Engineer: What is the target, and where does the binder sit?

Analyst: It is a helix-turn-helix domain-containing protein from the Terrabacteria group, possibly just one domain of it. The site spans helices and loops near both ends of the chain.

Engineer: The target sequence is: MSTTMNPEKRRAELAHFLRNRRSRLAPTQVGLPEAGRRRTPGLRREEVATLANVSVTWYTWLEQGRDIKVSVPVLEGIGRCIIVP

Our starting binder, a 125-residue nanobody, is: QVQLVESGGGSVQAGGSLRLSCAASGSISSITTMGWFRQAPGKEREGVAALLTRIGFPYYADSVKGRFTVSLDNAKNTVYLQMNSLKPEDTALYYCAASRELPYYLLDEEEYDYWGQGTQVTVSA

Structure prediction before any mutation:
Amino acid sequence: MSTTMNPEKRRAELAHFLRNRRSRLAPTQVGLPEAGRRRTPGLRREEVATLANVSVTWYTWLEQGRDIKVSVPVLEGIGRCIIVP
Amino acid sequence: QVQLVESGGGSVQAGGSLRLSCAASGSISSITTMGWFRQAPGKEREGVAALLTRIGFPYYADSVKGRFTVSLDNAKNTVYLQMNSLKPEDTALYYCAASRELPYYLLDEEEYDYWGQGTQVTVSA
């Protein structure tokens, strides 16, 4: 009944959240070796995708706010990457 | 089976703050999403906030964005709703809810499987 829901807005907010969270993580916080110098702070999309066991293309679509299906195992994988103990 | 127990409700004057708690117990490993809903007298129950618990993503109804914050304490299996700058129109019975499947519409009550009994919030002018 409520019409306050907006799927595009929810997807955009999730995309922004994910990008923001990965941009704040150092590789060592998620079990990656400390690389020498890095040109960009935070994790790259490829690194999150690898750690979460998804394709880089799929993860990129998620961060672009596309309407794609997200399974529970994928959520767990992403969570391990972006929610540091 | 999942049990949800809300607490922290009460009466405050407009401009005040309250923090609601929702302690989850039972078969909680299957839960993907926690939500807060509210029902004011004479109105339909409406979604207030939701949290994708596995990634910590919060989502809010427009009417509460910027004033309310949802968060999770994993160690206690407890979700919080911090309510700031309360207004009389926030007066309602507040419910905690949980879903096993990932909701497509995060604030749609029909997507939630488990419900608490509710805690009353009353905001006076």
């Amino acid at each position: 009944m409520s019409t306050t829901m907006n799927p595009e807005k929810r997807r955009a907010e999730l995309a922004h959240f994910l990008r923001n969270r990965r941009s704040r993580l150092a590789p060592t916080q998620v079990g990656l070796p400390e690389a020498g110098r890095r040109r960009t702070p935070g994790l790259r999309r490829e690194e999150v995708a690898t750690l979460a066991n998804v394709s880089v293309t799929w993860y990129t679509w998620l961060e672009q706010g596309r309407d794609i299906k997200v399974s529970v195992p994928v959520l767990e994988g992403i969570g391990r990457c972006i929610i540091v103990p | 089976q999942v049990q949800l127990v809300e607490s922290g409700g009460g009466s405050v004057q407009a401009g005040g703050s309250l923090r609601l708690s929702c302690a989850a117990s039972g078969s909680i490993s299957s839960i993907t999403t926690m939500g807060w809903f509210r029902q004011a007298p004479g109105k339909e129950r409406e979604g207030v906030a939701a949290l994708l618990t596995r990634i910590g993503f919060p989502y809010y109804a427009d009417s509460v964005k910027g004033r309310f914050t949802v968060s999770l304490d994993n160690a206690k299996n407890t979700v919080y709703l911090q309510m700031n700058s309360l207004k009389p129109e926030d007066t309602a019975l507040y419910y905690c809810a949980a879903s096993r499947e990932l909701p497509y519409y995060l604030l749609d009550e029909e997507e939630y499987d488990y419900w608490g009994q509710g805690t009353q919030v009353t905001v006076s002018a």

Analyst: Numbering runs sequentially along each chain, with no antibody scheme. All structures and outcomes here come from comparing computed models, not from measurement.

Engineer: Tell me whether leucine 52 to isoleucine, arginine 54 to lysine, tyrosine 104 to aspartate and leucine 106 to isoleucine leave binding better or worse than at the start.

Analyst: Far better, by prediction, so this becomes the running best. In CDR2, Ile52 reaches target Leu75, where leucine had no steady contact. Lys54 keeps the salt bridge to target Glu76 and adds Val72. In CDR3, Asp104 trades tyrosine's packing and hydrogen bonds for a salt bridge to target Arg10, though it sits near the like-charged Asp67. Ile106 still packs against Arg10. Better packing and charge pairing are plausible causes, but no substitution is isolated.

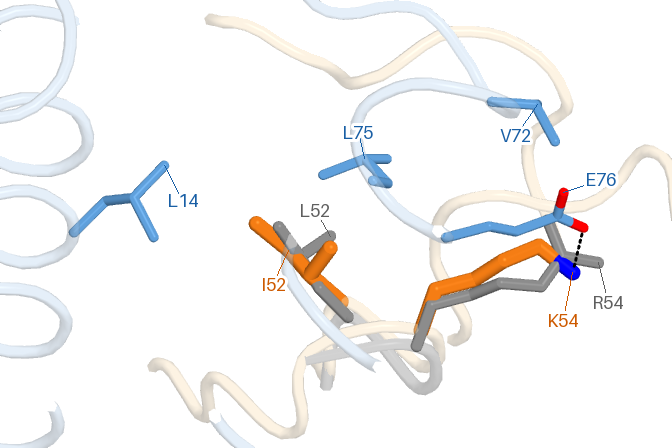
Arginine 54 to lysine and leucine 52 to isoleucine beside target Leu14, Val72, Leu75 and Glu76, with old side chains gray, new ones orange and target residues blue. Each close-up shows one of several predicted models, with close polar atoms joined by dashes; the text goes by what most predictions agree on, which may be fewer bonds.

Engineer: Do threonine 32 to serine and isoleucine 55 to proline improve binding, or are they a liability?

Analyst: A large predicted liability, with no reliable placement of the binder. Thr32 in CDR1 rests on target Leu75, and Ile55 in CDR2 starts out against the same hydrophobic patch. Serine removes a methyl group and proline constrains the backbone, so either could disturb that fit.

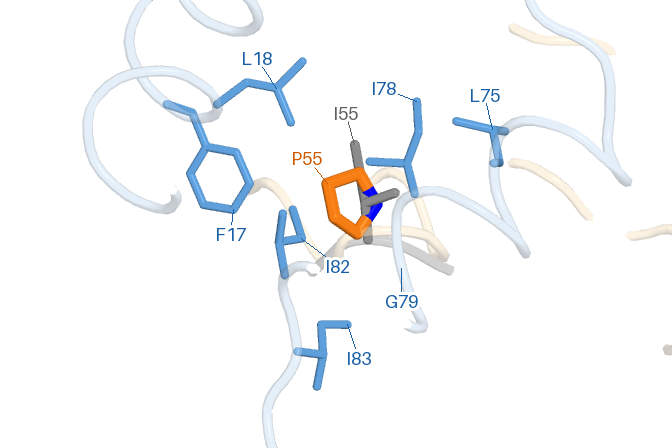
Isoleucine 55 to proline, overlaid on the earlier pose, near target Phe17, Leu75, Ile78 and Ile82.

Engineer: If we introduce leucine 102 to phenylalanine, should we expect the binder to improve?

Analyst: No, expect no meaningful change, so leucine stays. This CDR3 residue packs against target Arg10 and Val70. The ring also reaches Leu14 and Leu75, but binder Pro103 loses its backbone hydrogen bond to Arg10. The gain and loss may cancel.

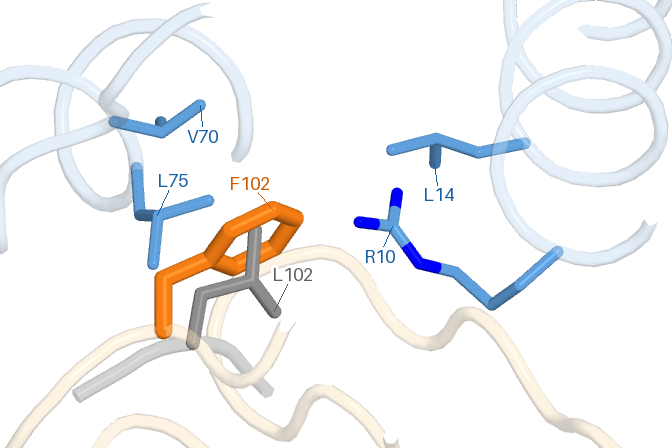
Leucine 102 to phenylalanine among target Arg10, Leu14, Val70 and Leu75.

Engineer: How would aspartate 108 to threonine change engagement with the target?

Analyst: It strengthens predicted engagement and joins the running best. In CDR3, Asp108 has no steady contact, and threonine only grazes target Thr4. Binder Tyr59 gains a hydrogen bond to the backbone of target Arg10, while framework salt bridges to target Lys9 and Glu13 disappear. The benefit may be indirect, as the local contact explains little.

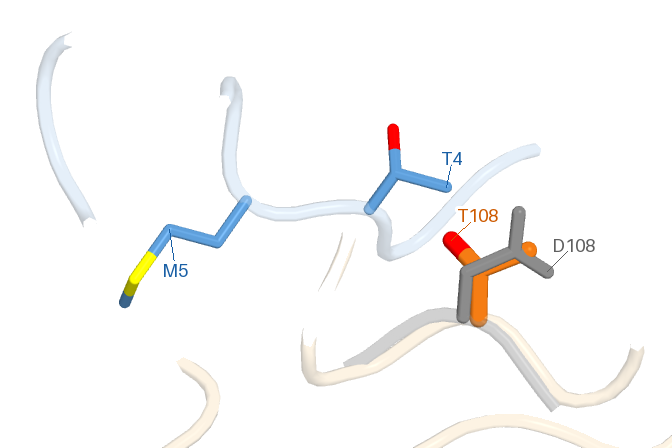
Aspartate 108 to threonine near target Thr4 and Met5.

Engineer: Tell me whether tyrosine 59 to lysine with isoleucine 106 to glutamine is better or worse than the running best.

Analyst: Worse, the prediction says. Tyr59 in CDR2 lies against target Met5, Arg10 and Glu13. Lysine forms a salt bridge with Glu13 but gives up the rest, including the hydrogen bond. Gln106 still meets Arg10, while binder Ile52 loses target Leu14 and Leu75. The new charge pair apparently cannot repay the lost packing.

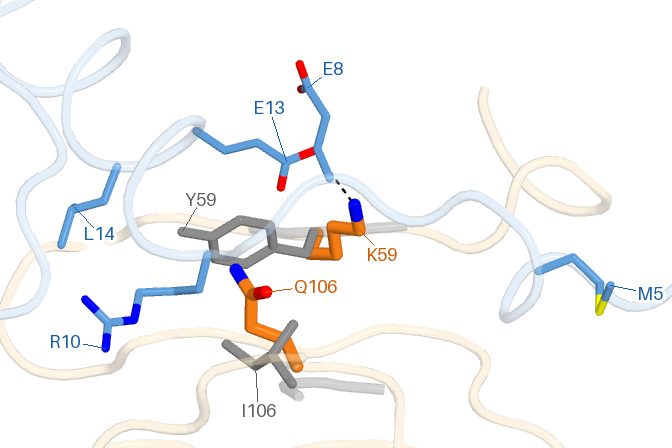
Tyrosine 59 to lysine and isoleucine 106 to glutamine near target Met5, Arg10 and Glu13.

Engineer: Do isoleucine 52 to threonine and phenylalanine 57 to valine help or hurt?

Analyst: They hurt predicted binding badly, leaving the pose uncertain. Ile52 covers target Leu14 and Leu75, and Phe57, also in CDR2, covers Glu13, Leu14 and Phe17. A more polar side chain and a smaller one probably leave this largely hydrophobic surface poorly filled.

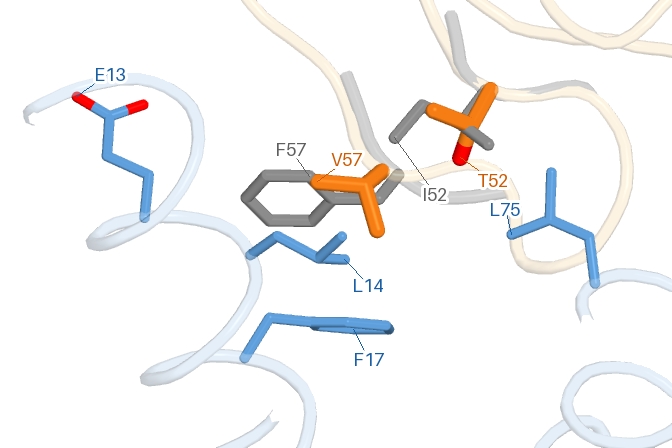
Phenylalanine 57 to valine and isoleucine 52 to threonine, overlaid on the earlier pose, near target Leu14, Phe17 and Leu75.

Engineer: With glycine 56 to leucine, tyrosine 59 to phenylalanine, aspartate 104 to glycine and isoleucine 106 to threonine, should we expect improvement?

Analyst: No, expect a steep decline. Leu56 in CDR2 packs against target Ile83, which glycine only brushes. But Phe59 loses the hydrogen bond to target Arg10, Gly104 loses the salt bridge, and Thr106 hardly reaches it. Loosening the hold on that arginine is a likely cause.

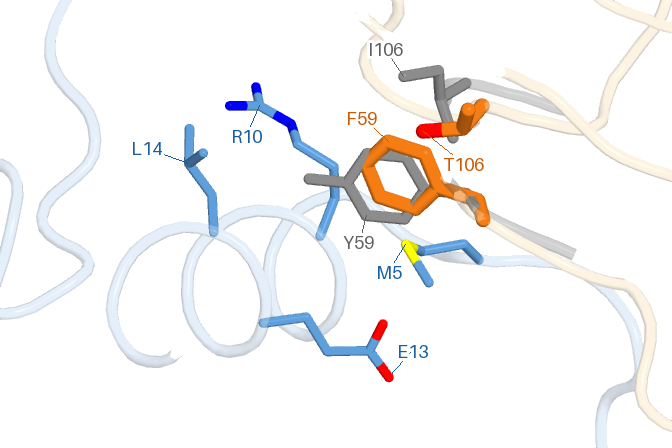
Tyrosine 59 to phenylalanine and isoleucine 106 to threonine near target Met5, Arg10 and Glu13.

Engineer: How would isoleucine 52 to leucine, lysine 54 to arginine, arginine 100 to serine and threonine 108 to aspartate change engagement?

Analyst: They sharply weaken predicted engagement, and no dependable pose emerges. Binder positions 52, 54 and 108 revert to their starting residues, while Arg100 in CDR3 only skims target Val72. Undoing earlier gains may explain it, but the serine's share is unknown.

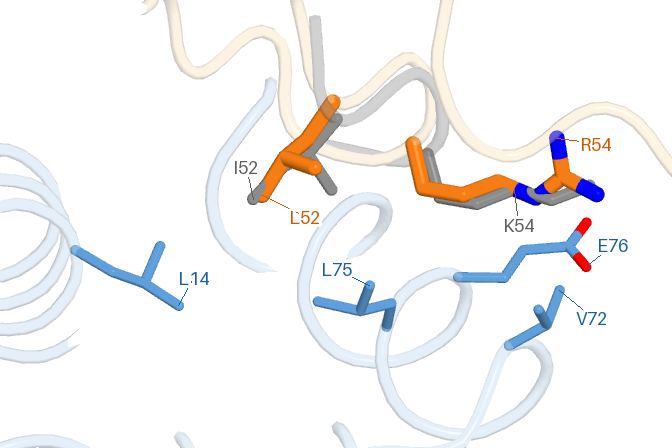
Lysine 54 to arginine and isoleucine 52 to leucine near target Leu14, Leu75 and Glu76.

Engineer: Does proline 103 to serine leave us better or worse off than the running best?

Analyst: Predicted binding is worse. Pro103 in CDR3 makes a backbone hydrogen bond to target Arg10, and serine loses it. Binder Tyr59 and Leu102 lose interactions with Arg10 too, despite new salt bridges elsewhere. Proline's rigidity probably holds the loop in a shape that suits the arginine.

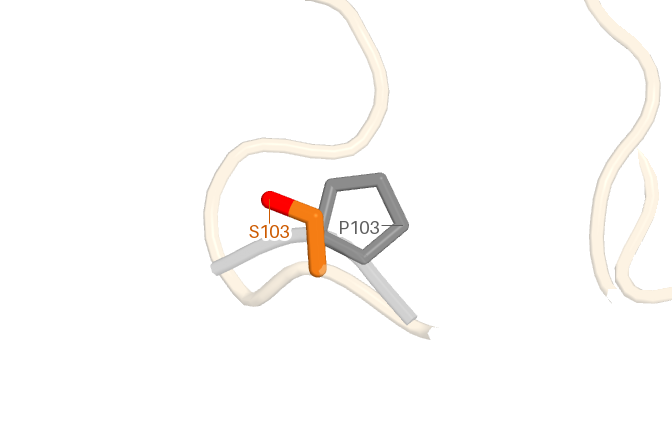
Proline 103 to serine, with no target residue close enough to be drawn.

Engineer: Are serine 30 to isoleucine, lysine 54 to tryptophan, tyrosine 59 to valine and leucine 102 to tyrosine an improvement or a liability?

Analyst: A severe predicted liability, with no trustworthy pose. Ser30 in CDR1 is peripheral, near target Val72. Tryptophan cannot form a salt bridge with target Glu76, valine lacks Tyr59's ring and hydroxyl, and Tyr102 brings a polar group toward target Val70. Any of these could contribute.

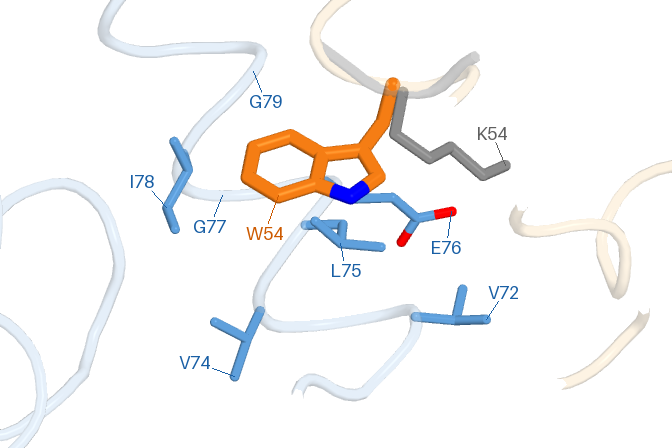
Lysine 54 to tryptophan, overlaid on the earlier pose, near target Val72, Leu75 and Glu76.

Engineer: If we introduce leucine 107 to phenylalanine, should the binder improve?

Analyst: No, expect about the same, so leucine stays. Leu107 in CDR3 lightly touches target Thr3 and Met5, and phenylalanine packs more fully against Met5. Extra contact at this edge of the site seems to buy little.

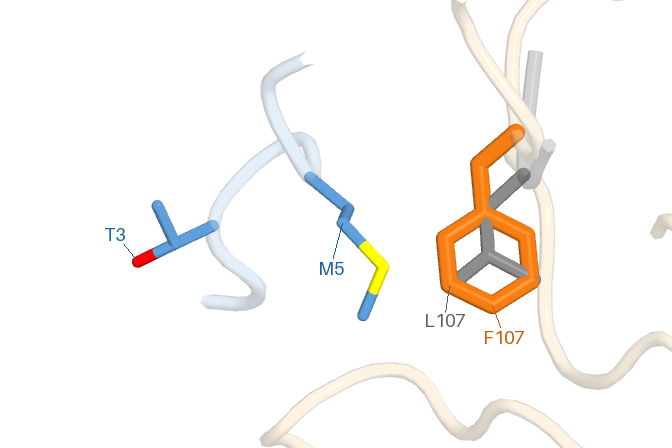
Leucine 107 to phenylalanine beside target Thr3 and Met5.

Engineer: What do serine 29 to arginine, isoleucine 55 to valine, leucine 102 to asparagine and aspartate 104 to arginine do to engagement?

Analyst: They greatly weaken it in the prediction, and the pose is unresolved. Arg104 would put positive charge where aspartate pairs with target Arg10. Val55 offers less bulk to target Ile78 and Ile82, and Asn102 makes a hydrophobic contact polar. Ser29 in CDR1 is only marginally involved. Repulsion and lost packing are both plausible.

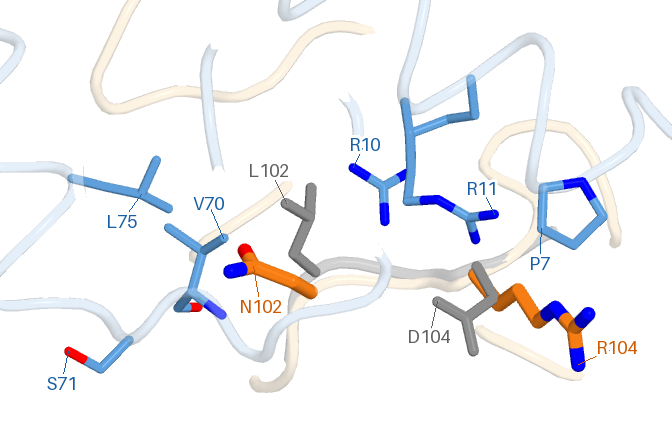
Aspartate 104 to arginine and leucine 102 to asparagine, overlaid on the earlier pose, near target Pro7, Arg10 and Val70.

Engineer: Tell me whether serine 30 to aspartate with lysine 54 to aspartate binds better or worse than the running best.

Analyst: Far worse, as modelled, without a credible pose. Lys54 lies along target Leu75 and pairs with Glu76. Aspartate is shorter and would probably repel that glutamate, while binder Asp30 adds more negative charge near target Val72.

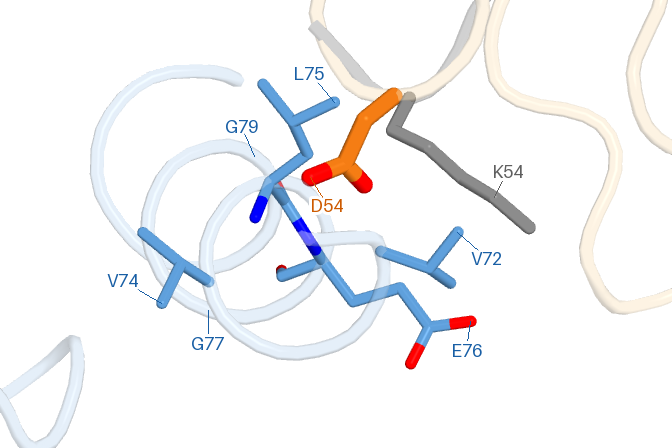
Lysine 54 to aspartate, overlaid on the earlier pose, near target Val72, Leu75 and Glu76.

Engineer: Do lysine 54 to arginine, proline 103 to glutamine, aspartate 104 to isoleucine and leucine 107 to tryptophan help or hurt?

Analyst: They hurt predicted binding greatly, and the binder finds no convincing position. Arg54 keeps its charge, and Trp107 falls at the rim. I suspect losing both the rigid proline and the acidic partner of target Arg10, though the effects cannot be separated.

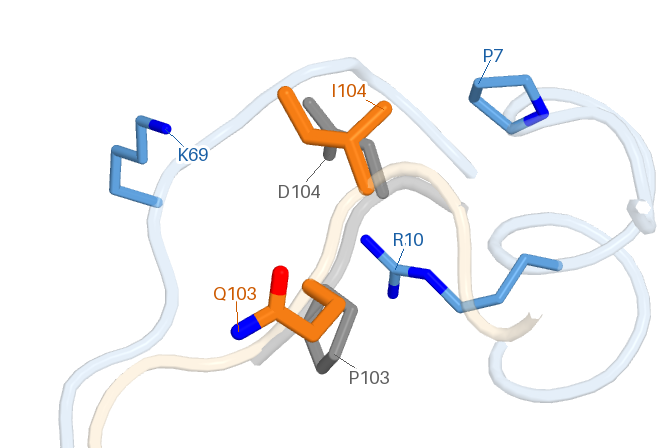
Aspartate 104 to isoleucine and proline 103 to glutamine, overlaid on the earlier pose, near target Pro7, Arg10 and Lys69.

Engineer: Should we expect improvement from aspartate 104 to glutamate with tyrosine 105 to valine?

Analyst: No, expect a large decline. Glu104 keeps the charge yet loses the salt bridge to target Arg10, and binder Tyr59 also leaves that arginine. Val105 retains tyrosine's contact with target Pro7 and adds Met5. Side-chain length may matter at 104, although the valine could share the blame.

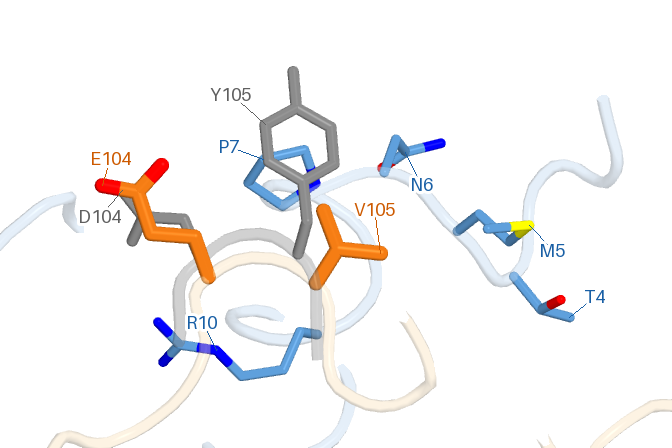
Aspartate 104 to glutamate and tyrosine 105 to valine near target Met5, Pro7 and Arg10.

Engineer: How would isoleucine 52 to leucine, tyrosine 59 to leucine, arginine 100 to isoleucine and tyrosine 105 to glutamate affect engagement?

Analyst: They weaken predicted engagement drastically. Leu52 slips off target Leu14 and Leu75, Leu59 keeps only Met5, and Glu105 scarcely meets Pro7. Ile100 remains marginal. Leucine also lacks steady contact at 52 in the starting design, suggesting that isoleucine's branching fits better.

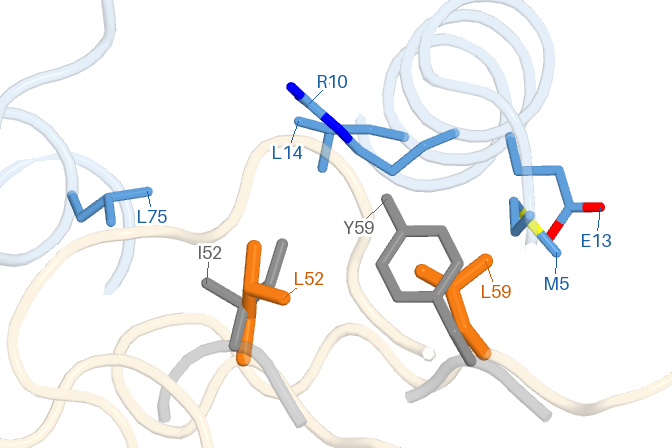
Tyrosine 59 to leucine and isoleucine 52 to leucine near target Met5, Arg10, Leu14 and Leu75.

Engineer: Is aspartate 104 to tyrosine with tyrosine 105 to tryptophan better or worse than the running best?

Analyst: Far worse, by prediction. Tyr104 gives up the salt bridge and only brushes target Arg10, and binder Tyr59 loses its hydrogen bond. Trp105 packs against target Met5 and Pro7, but the added bulk apparently does not compensate.

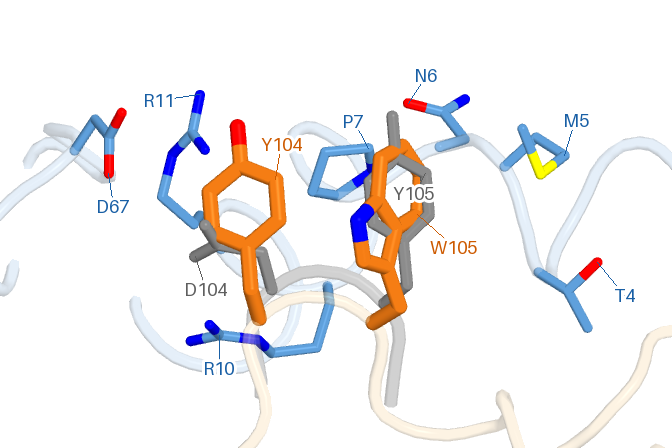
Aspartate 104 to tyrosine and tyrosine 105 to tryptophan near target Met5, Pro7, Arg10 and Asp67.

Engineer: Do glycine 56 to leucine and proline 58 to alanine improve binding, or are they a liability?

Analyst: They improve predicted binding, and both are kept. Leu56 again packs against target Ile83, extending CDR2's hydrophobic contact. Neither residue at 58 has a steady contact, though alanine might relax the loop, so the credit cannot be divided. The earlier decline with Leu56 probably came from the accompanying substitutions.

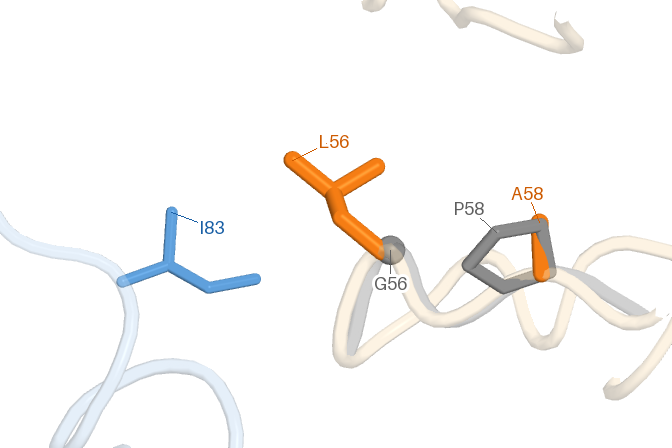
Glycine 56 to leucine and proline 58 to alanine, with target Ile83.

Engineer: Which design is best overall?

Analyst: That one, with a confidently modelled interface and far better predicted binding than the start. It carries Ile52, Lys54, Leu56, Ala58, Asp104, Ile106 and Thr108: QVQLVESGGGSVQAGGSLRLSCAASGSISSITTMGWFRQAPGKEREGVAALITKILFAYYADSVKGRFTVSLDNAKNTVYLQMNSLKPEDTALYYCAASRELPDYILTEEEYDYWGQGTQVTVSA

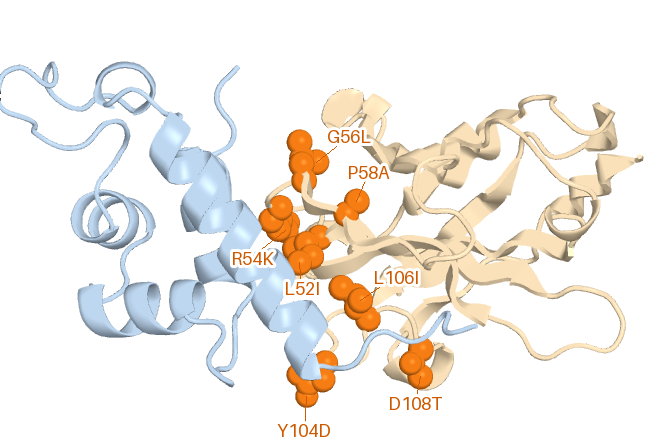
The whole final complex, with the target pale blue, the binder pale orange and side chains that differ from the start as orange spheres.

Engineer: So what does this target want from a binder?

Analyst: The predictions favor hydrophobic CDR2 side chains, namely Ile52, Ile55, Leu56 and Phe57, over target Leu14, Phe17, Leu75, Ile78, Ile82 and Ile83, with binder Lys54 pairing with target Glu76. They also favor surrounding target Arg10 with a short acid at binder position 104, a rigid proline at 103, tyrosine's ring and hydroxyl at 59, and nonpolar packing from 102 and 106. Threonine is preferred to aspartate at 108.

They disfavor smaller or more polar residues on the hydrophobic patch, like charges facing target Arg10 or Glu76, and trading close packing for extra salt bridges. Phenylalanine at binder position 102 or 107 adds nothing. Most of these preferences come from grouped substitutions, so they are firmer for the patches than for any single residue.